Student: The target is a helix-turn-helix transcriptional regulator from Sphingobacterium, possibly just one domain of it.
Its sequence is: MKKFSATITRDNIFILVRYSGLTLEEFGNIMGLSKRWIQYLKEGKYDFDIPSIEKASSFFNVPFTKLTTTIVKPSFGYRKMLESYHKNNIEYSKILSEPPSIPYLIEFILMRDPDFTTRTEMEIKDIRKIISKYDLTYKGSSLSTELQKSDFVEFWPHPTKNRTNLYKARI
The starting design, an 85-residue minibinder, is: GKKLFKKIKKLIKKLFPHNKKERKQQITYLKILIKEAKESNDKQEIKEFFYNFIDYLASKVKDDSKDFDKLKKLFKKLIKELLKQ

Folding the sequences together gives this model.
């Protein structure tokens, strides 16, 4: 018997956020919740309430009963499906037309690009050049922060340049 | 039907007599389950929606009362109506 689980609900929602390429701020705007509150939910300090789960169910196009009871596995093309699903919603279309989140960029774009995955070391400027192939631009401080947090990326200090890191895809 | 839904709503309100916000959330959840049950072709799935709702309500209140017994009986009727669709 499938049972309502706050933990499954949380895990599902943040899996869907990841595959949709939403930032936590963008997801918060969709939910009518602050970025800080979204972070508390992600950390498990609080559970999603019923109205919030309903909003997430509607936005992500996943039935409420599935979202709350069963681990979801979205496909690689989920962001594109979501753009199409919401094409007639002005607010959601605007959010989904922005560049995807940096975690999405790393996992679903860079890790699928041989220029990123085969190089033995890269500075941020090298990574920005790879990203520019996709007509995307991100702030360097945001990019370096997210690269350093990512399970897909190794980093270490540059041997001769102060306050500079080198990066490599974790294979 | 609408008569059965109103009876169930009344019992849910009785379980949360001093928490208007919680009553609204539980009624919202019930409405969602009915909507999704109407879209389902799986008899076991429809039953699970409402058994899970009963378990969820039980986790929110310390109640082993006649009200929960009445609620279970009303859900059996609701399930039968939904299976006729």
């Amino acid at each position: 018997m499938k049972k309502f689980s706050a933990t499954i609900t949380r895990d599902n929602i943040f899996i869907l956020v990841r595959y949709s390429g939403l930032t936590l701020e963008e997801f918060g705007n969709i939910m009518g919740l602050s970025k800080r509150w979204i972070q508390y939910l992600k950390e498990g300090k609080y559970d999603f309430d019923i109205p919030s789960i309903e909003k997430a169910s509607s936005f992500f196009n996943v039935p409420f009963t599935k979202l709350t009871t069963t681990i979801v596995k979205p496909s690689f093309g989920y962001r594109k499906m979501l753009e199409s699903y919401h094409k007639n919603n002005i607010e959601y279309s605007k959010i989904l037309s922005e560049p995807p989140s940096i975690p999405y960029l790393i996992e679903f774009i860079l890790m699928r690009d041989p220029d990123f995955t085969t190089r033995t070391e890269m500075e941020i400027k090298d990574i920005r050049k790879i990203i520019s192939k996709y007509d995307l631009t991100y702030k360097g401080s945001s990019l370096s922060t997210e690269l350093q947090k990512s399970d897909f990326v190794e980093f270490w200090p540059h041997p001769t340049k102060n306050r500079t890191n080198l990066y490599k895809a974790r294979i | 039907g609408k008569k059965l839904f109103k009876k169930i709503k009344k019992l849910i309100k009785k379980l949360f007599p001093h928490n208007k916000k919680e009553r609204k959330q539980q009624i919202t959840y019930l409405k969602i389950l009915i909507k999704e049950a109407k879209e389902s072709n799986d008899k076991q799935e429809i039953k699970e929606f409402f058994y899970n709702f009963i378990d969820y309500l039980a986790s929110k209140v310390k109640d082993d009362s006649k009200d929960f017994d009445k609620l279970k009986k009303l859900f059996k009727k609701l399930i039968k109506e939904l299976l006729k669709q």
Where do they meet?

Tutor: The target's site includes Ile50, Pro51, Glu54, Phe64 and Thr65 in helices, and Met1 to Phe4, Asp49 and Pro63 in loops. The binder presents its second and third helices. All structures and binding outcomes here are computer predictions, not measurements.

Student: In the binder's second helix, Ile32 rests against the target's Glu54 and Phe64, while Glu36 hydrogen-bonds to its Phe64 backbone and Thr65. Tyr56, in the third, touches the target's Phe4. Is binding lost with isoleucine 32 to histidine, glutamate 36 to valine and tyrosine 56 to isoleucine?

Tutor: Yes, predicted binding declines sharply, and no reliable pose emerges. Valine's side chain cannot hydrogen-bond and histidine is more polar than isoleucine, so either could contribute.

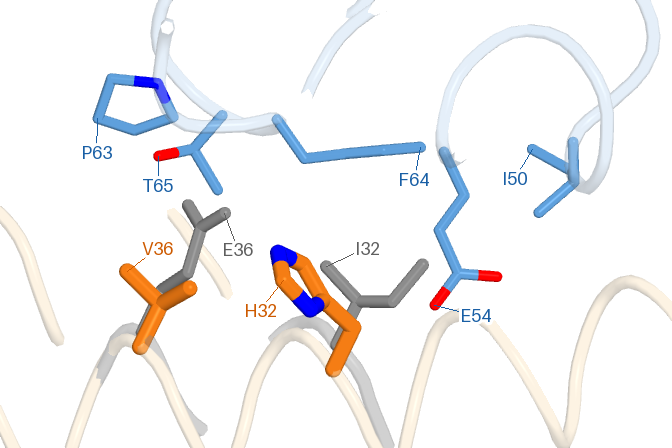
Isoleucine 32 to histidine and glutamate 36 to valine, overlaid on the earlier pose near the target's Glu54, Phe64 and Thr65, with old side chains gray, new ones orange and target residues blue. The close-ups each come from a single predicted structure, whose polar contacts are dashed; the discussion ignores those that don't recur across predictions.

Student: The next step makes threonine 28 to lysine, tyrosine 29 to leucine, asparagine 52 to tyrosine and tyrosine 56 to isoleucine. Thr28 and Tyr29 touch the target's Ile50, both tyrosines touch its Phe4, and Asn52 bonds to its Lys2 backbone. Stronger or weaker?

Tutor: Weaker, by prediction. Lys28 gains a salt bridge to the target's Glu54, and Tyr52 a hydrogen bond to its Thr68. But the binder's Asn52 and Gln25 bonds to the target backbone disappear and Leu29 misses the target's Phe4, which may outweigh those gains.

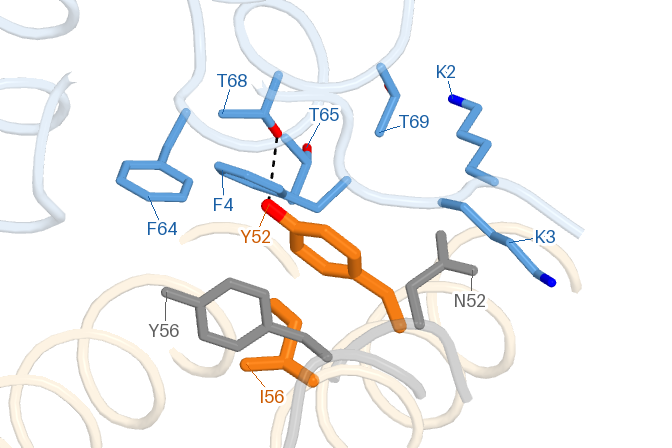
Asparagine 52 to tyrosine and tyrosine 56 to isoleucine, beside the target's Lys2, Phe4 and Thr68.

Student: The binder's Phe49 lies against the target's Thr65. Would isoleucine 32 to glutamate, phenylalanine 49 to leucine and asparagine 52 to glutamine reinforce the interaction?

Tutor: No, it is predicted to be badly undermined, with no trustworthy pose. One suspect is placing an acid beside the target's Glu54 and hydrophobic Phe64.

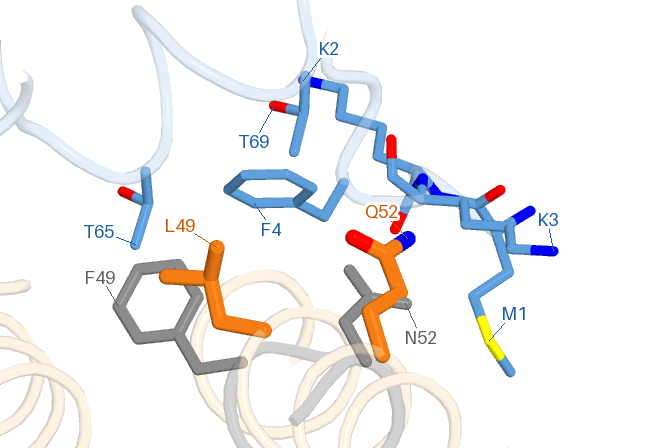
Asparagine 52 to glutamine and phenylalanine 49 to leucine, overlaid on the earlier pose near the target's Lys2 and Thr65.

Student: Consider lysine 6 to asparagine, glutamine 25 to aspartate, aspartate 55 to tyrosine and tyrosine 56 to leucine. Lys6 has no lasting contact, Gln25 bonds to the target's Ile50 backbone, and Asp55 grazes its Met1. Would this variant outcompete the start?

Tutor: Yes, it is predicted to, and becomes the working design. Tyr55 meets the target's Lys3, and Leu56 keeps the contact with its Phe4. The binder's Lys21 gains a salt bridge to the target's Asp49, and Asn52 a bond to its Phe4 backbone. Together these may offset Asp25 sitting near the like-charged Asp49.

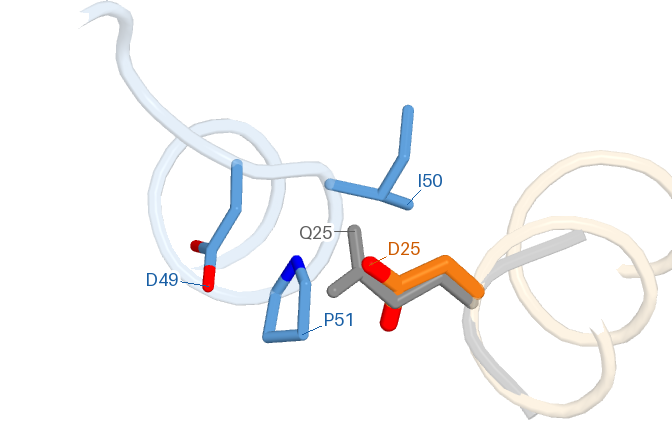
Glutamine 25 to aspartate, beside the target's Asp49, Ile50 and Pro51.

Student: The binder's Glu48 only brushes the target's Met1 and Lys2, while Leu56 rests on its Phe4. How do glutamate 48 to aspartate and leucine 56 to glycine compare with the working design?

Tutor: They are expected to underperform it severely, with no dependable pose. Glycine removes the side chain and tends to loosen helices, making it the likelier cause.

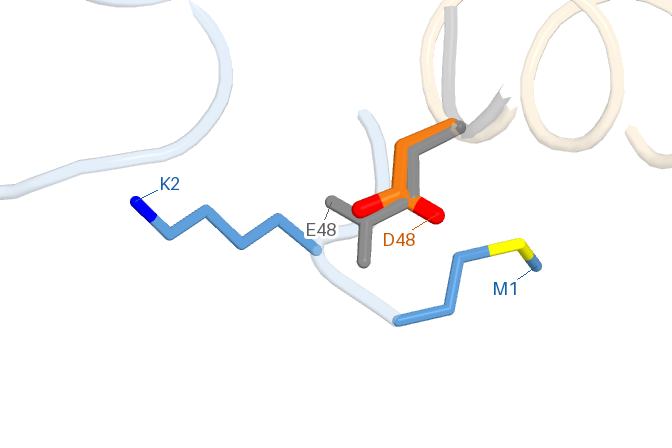
Glutamate 48 to aspartate, overlaid on the earlier pose near the target's Met1 and Lys2.

Student: Take tyrosine 29 to alanine, phenylalanine 49 to serine, tyrosine 51 to lysine and tyrosine 55 to tryptophan. The old rings touch the target's Ile50 and Phe64, its Thr65, its Met1 and its Lys3, respectively. Which way does binding move?

Tutor: Steeply downward in the prediction, with the pose uncertain. Alanine and serine probably leave gaps where rings sat.

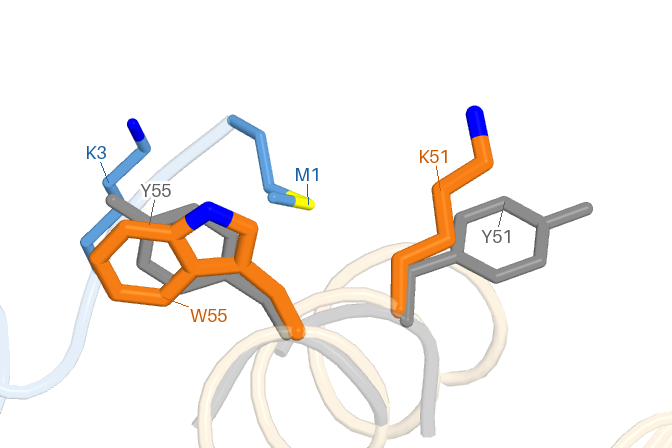
Tyrosine 55 to tryptophan and tyrosine 51 to lysine, overlaid on the earlier pose near the target's Met1 and Lys3.

Student: Lys35, in the binder's second helix, has no stable contact, and Tyr51 touches the target's Met1. Is binding lost with lysine 35 to arginine and tyrosine 51 to aspartate?

Tutor: No, predicted binding is gained, and both are carried forward. Arg35 forms a salt bridge with the target's Glu54, while Asp51 lets go of its Met1. Arginine's longer reach plausibly helps, and the ring at 51 seems dispensable.

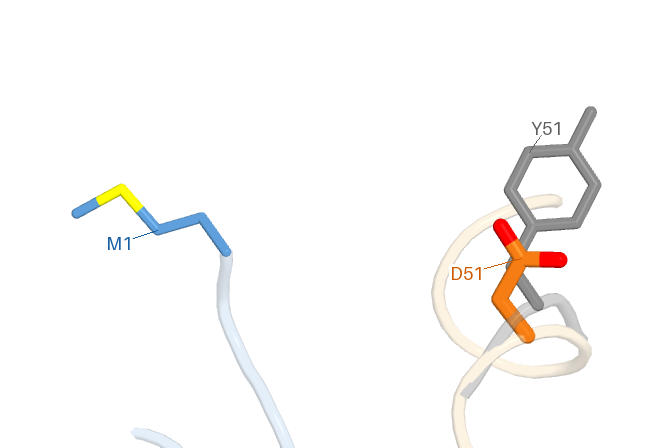
Tyrosine 51 to aspartate, beside the target's Met1.

Student: Asp25 lies against the target's Ile50 and Pro51, Leu33 skims its Thr65, and Leu56 meets its Phe4. With aspartate 25 to tryptophan, leucine 33 to valine and leucine 56 to methionine, is the binder stronger or weaker?

Tutor: Much weaker, as modelled. Trp25 reaches the target's Phe4, Met56 shifts to its Lys3, and the binder's Lys21 loses its salt bridge. The bulky ring may force the binder to sit differently.

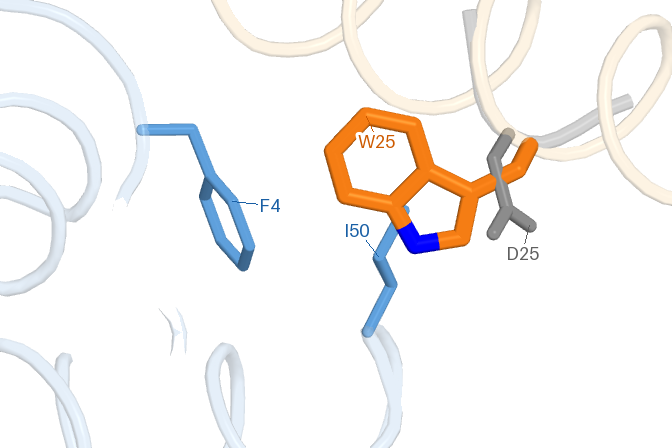
Aspartate 25 to tryptophan near the target's Phe4 and Ile50, with the old binder overlaid on the new pose.

Student: What about aspartate 25 to arginine, glutamate 48 to aspartate, asparagine 52 to glutamine and tyrosine 55 to arginine? Asp25 neighbors the target's Asp49, Glu48 has no firm contact, Asn52 bonds to the target's Lys2 and Phe4 backbone, and Tyr55 touches its Lys3. Is the interaction reinforced?

Tutor: No, it is expected to be heavily undermined, with no convincing pose. Glutamine may be too long for those backbone bonds, and Arg55 may repel the target's Lys3.

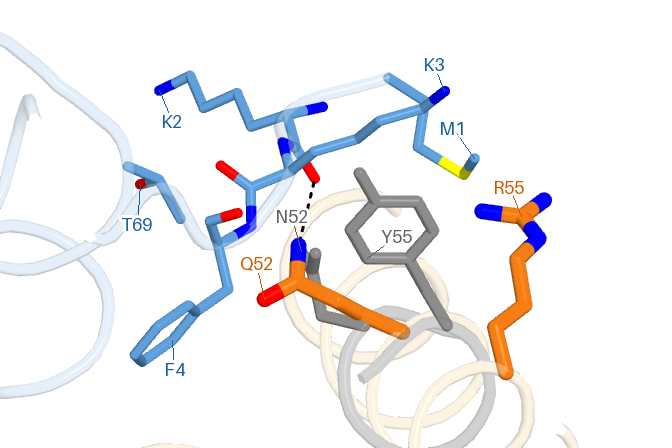
Asparagine 52 to glutamine and tyrosine 55 to arginine, beside the target's Lys2, Lys3 and Phe4.

Student: Now glutamine 26 to methionine, threonine 28 to leucine and lysine 47 to arginine. Of these, only Thr28 consistently touches the target, at Ile50. Would this outcompete the working design?

Tutor: Yes, the prediction says so, and all three are kept. Leu28 covers the target's Ile50 and Pro51, while Met26 and Arg47 stay out of contact. Leucine plausibly suits that nonpolar patch, though it isn't tested alone.

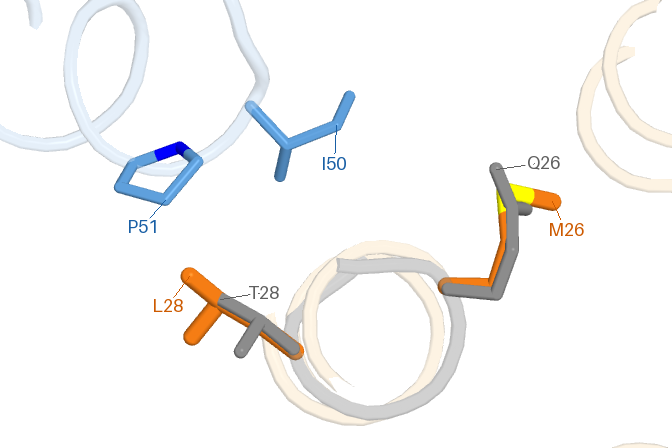
Threonine 28 to leucine and glutamine 26 to methionine, with the target's Ile50 and Pro51.

Student: Beside Leu28, the binder's Tyr29 rests on the target's Ile50 and Phe64. Evaluate leucine 28 to glutamine with tyrosine 29 to phenylalanine.

Tutor: This is predicted to underperform the working design by far. Both keep their packing partners and Gln28 adds a hydrogen bond to the target's Glu54, though the binder's Asn52 loses its bond to the target's Lys2. The contacts don't fully explain so large a drop.

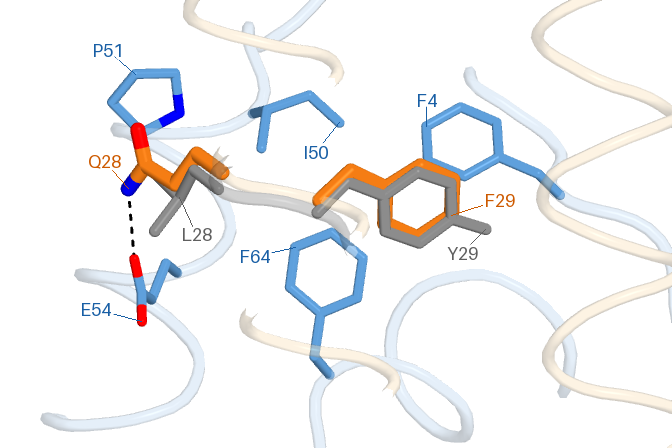
Tyrosine 29 to phenylalanine and leucine 28 to glutamine, near the target's Ile50, Glu54 and Phe64.

Student: Asp25 still sits near the target's Asp49, and Arg35 pairs with its Glu54. In what direction would aspartate 25 to alanine and arginine 35 to tyrosine move binding?

Tutor: Downward, as computed. The like-charge pairing goes, but Ala25 misses the target's Pro51, and the salt bridges from the binder's Arg35 and Lys21 vanish. Those losses probably dominate.

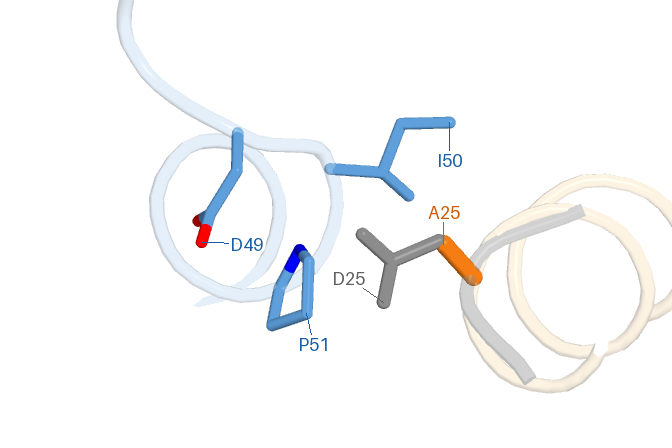
Aspartate 25 to alanine, beside the target's Asp49, Ile50 and Pro51.

Student: Ala37, in the binder's second helix, and Leu74, in its fourth, have no lasting target contact. Is binding lost with alanine 37 to serine and leucine 74 to isoleucine?

Tutor: No, predicted binding is roughly preserved, presumably because neither new residue engages the target. The working design stays unchanged.

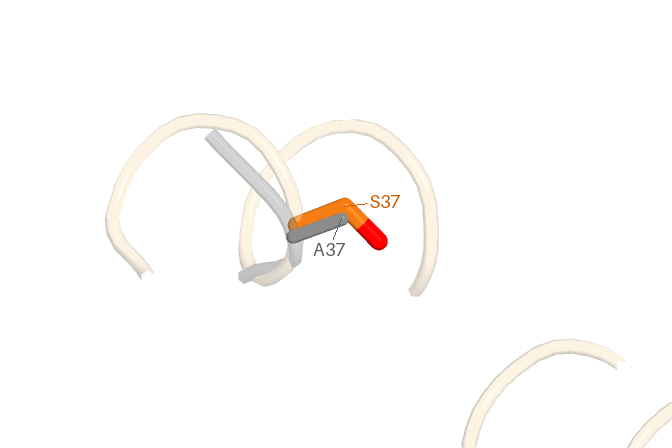
Alanine 37 to serine, with no target residue close enough to draw.

Student: Tyr29 and Ile32 share the target's Phe64, while Tyr55 and Leu56 share its Phe4. Do tyrosine 29 to phenylalanine, isoleucine 32 to arginine, tyrosine 55 to histidine and leucine 56 to tyrosine make a stronger or weaker binder?

Tutor: Far weaker in the prediction, without a credible pose. Arginine could complement the target's Glu54, but its Phe64 may need a nonpolar neighbor. That would fit the histidine and glutamate variants at 32, though each carries other substitutions.

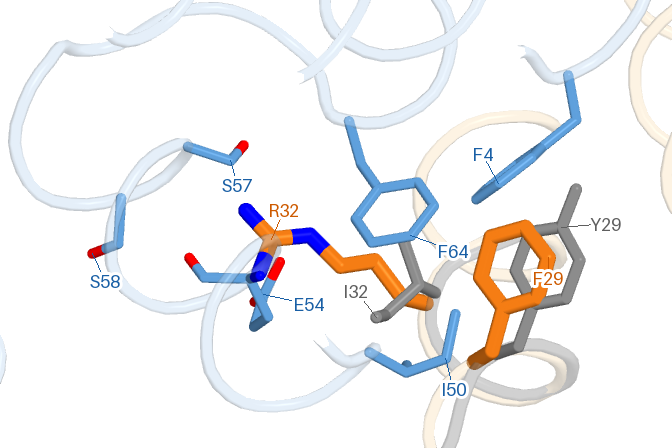
Tyrosine 29 to phenylalanine and isoleucine 32 to arginine, overlaid on the earlier pose near the target's Ile50, Glu54 and Phe64.

Student: Glu36 and Asn52 both hydrogen-bond to the target's backbone. Would glutamate 36 to tyrosine and asparagine 52 to tryptophan reinforce the interaction?

Tutor: No, it is predicted to be greatly undermined. Tyr36 touches the target's Thr65 and Trp52 spreads from its Met1 to Phe4, but their hydrogen bonds are gone, and the binder's Leu56 leaves Phe4. Bulk apparently cannot replace those bonds.

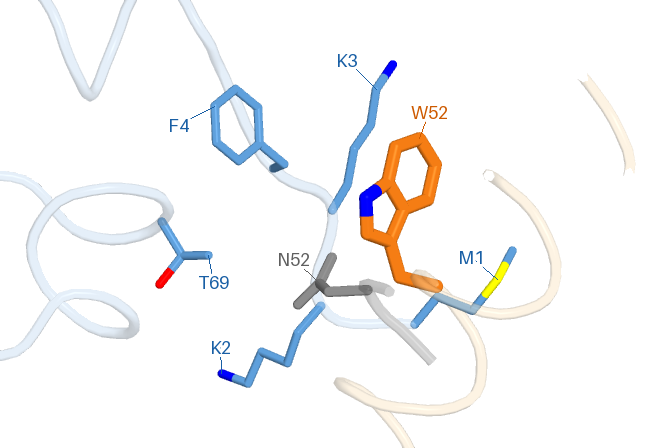
Asparagine 52 to tryptophan, beside the target's Met1, Lys2, Lys3 and Phe4.

Student: Which design comes out best?

Tutor: The one combining the substitutions from steps four, seven and ten. It is predicted to bind far better than the start, with a confidently modelled interface.
Its sequence is: GKKLFNKIKKLIKKLFPHNKKERKDMILYLKILIREAKESNDKQEIREFFDNFIYLLASKVKDDSKDFDKLKKLFKKLIKELLKQ

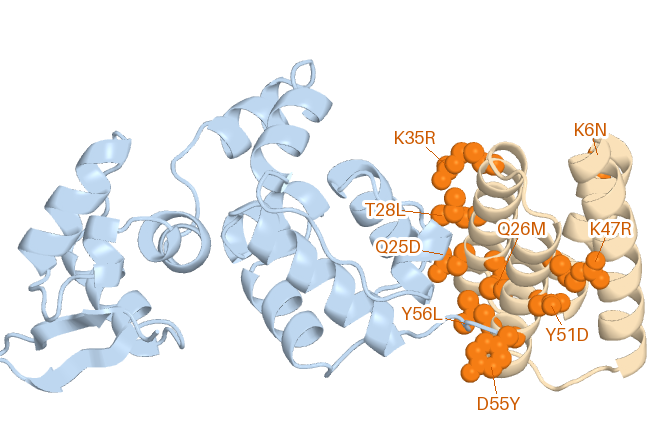
The final complex, with the target pale blue, the binder pale orange and side chains that differ from the start as orange spheres.

Student: So what does this target want from a binder?

Tutor: The predictions favor a hydrophobic center on the binder's second helix, with Leu28, Tyr29 and Ile32 covering the target's Ile50, Pro51 and Phe64. Flanking it, the binder's Lys21 and Arg35 offer positive charge to the target's Asp49 and Glu54. On the binder's third helix, Phe49 covers the target's Thr65, while Tyr55 and Leu56 meet its Phe4.

They also favor well-fitted hydrogen bonding: the binder's Glu36 to the target's Phe64 backbone and Thr65, and its Asn52 to the target's Lys2 and Phe4 backbone. They argue against replacing either, against polar or charged residues at binder positions 28 and 32, large ones at 25, and glycine at 56. Since substitutions always come in groups, each single-position preference remains an inference.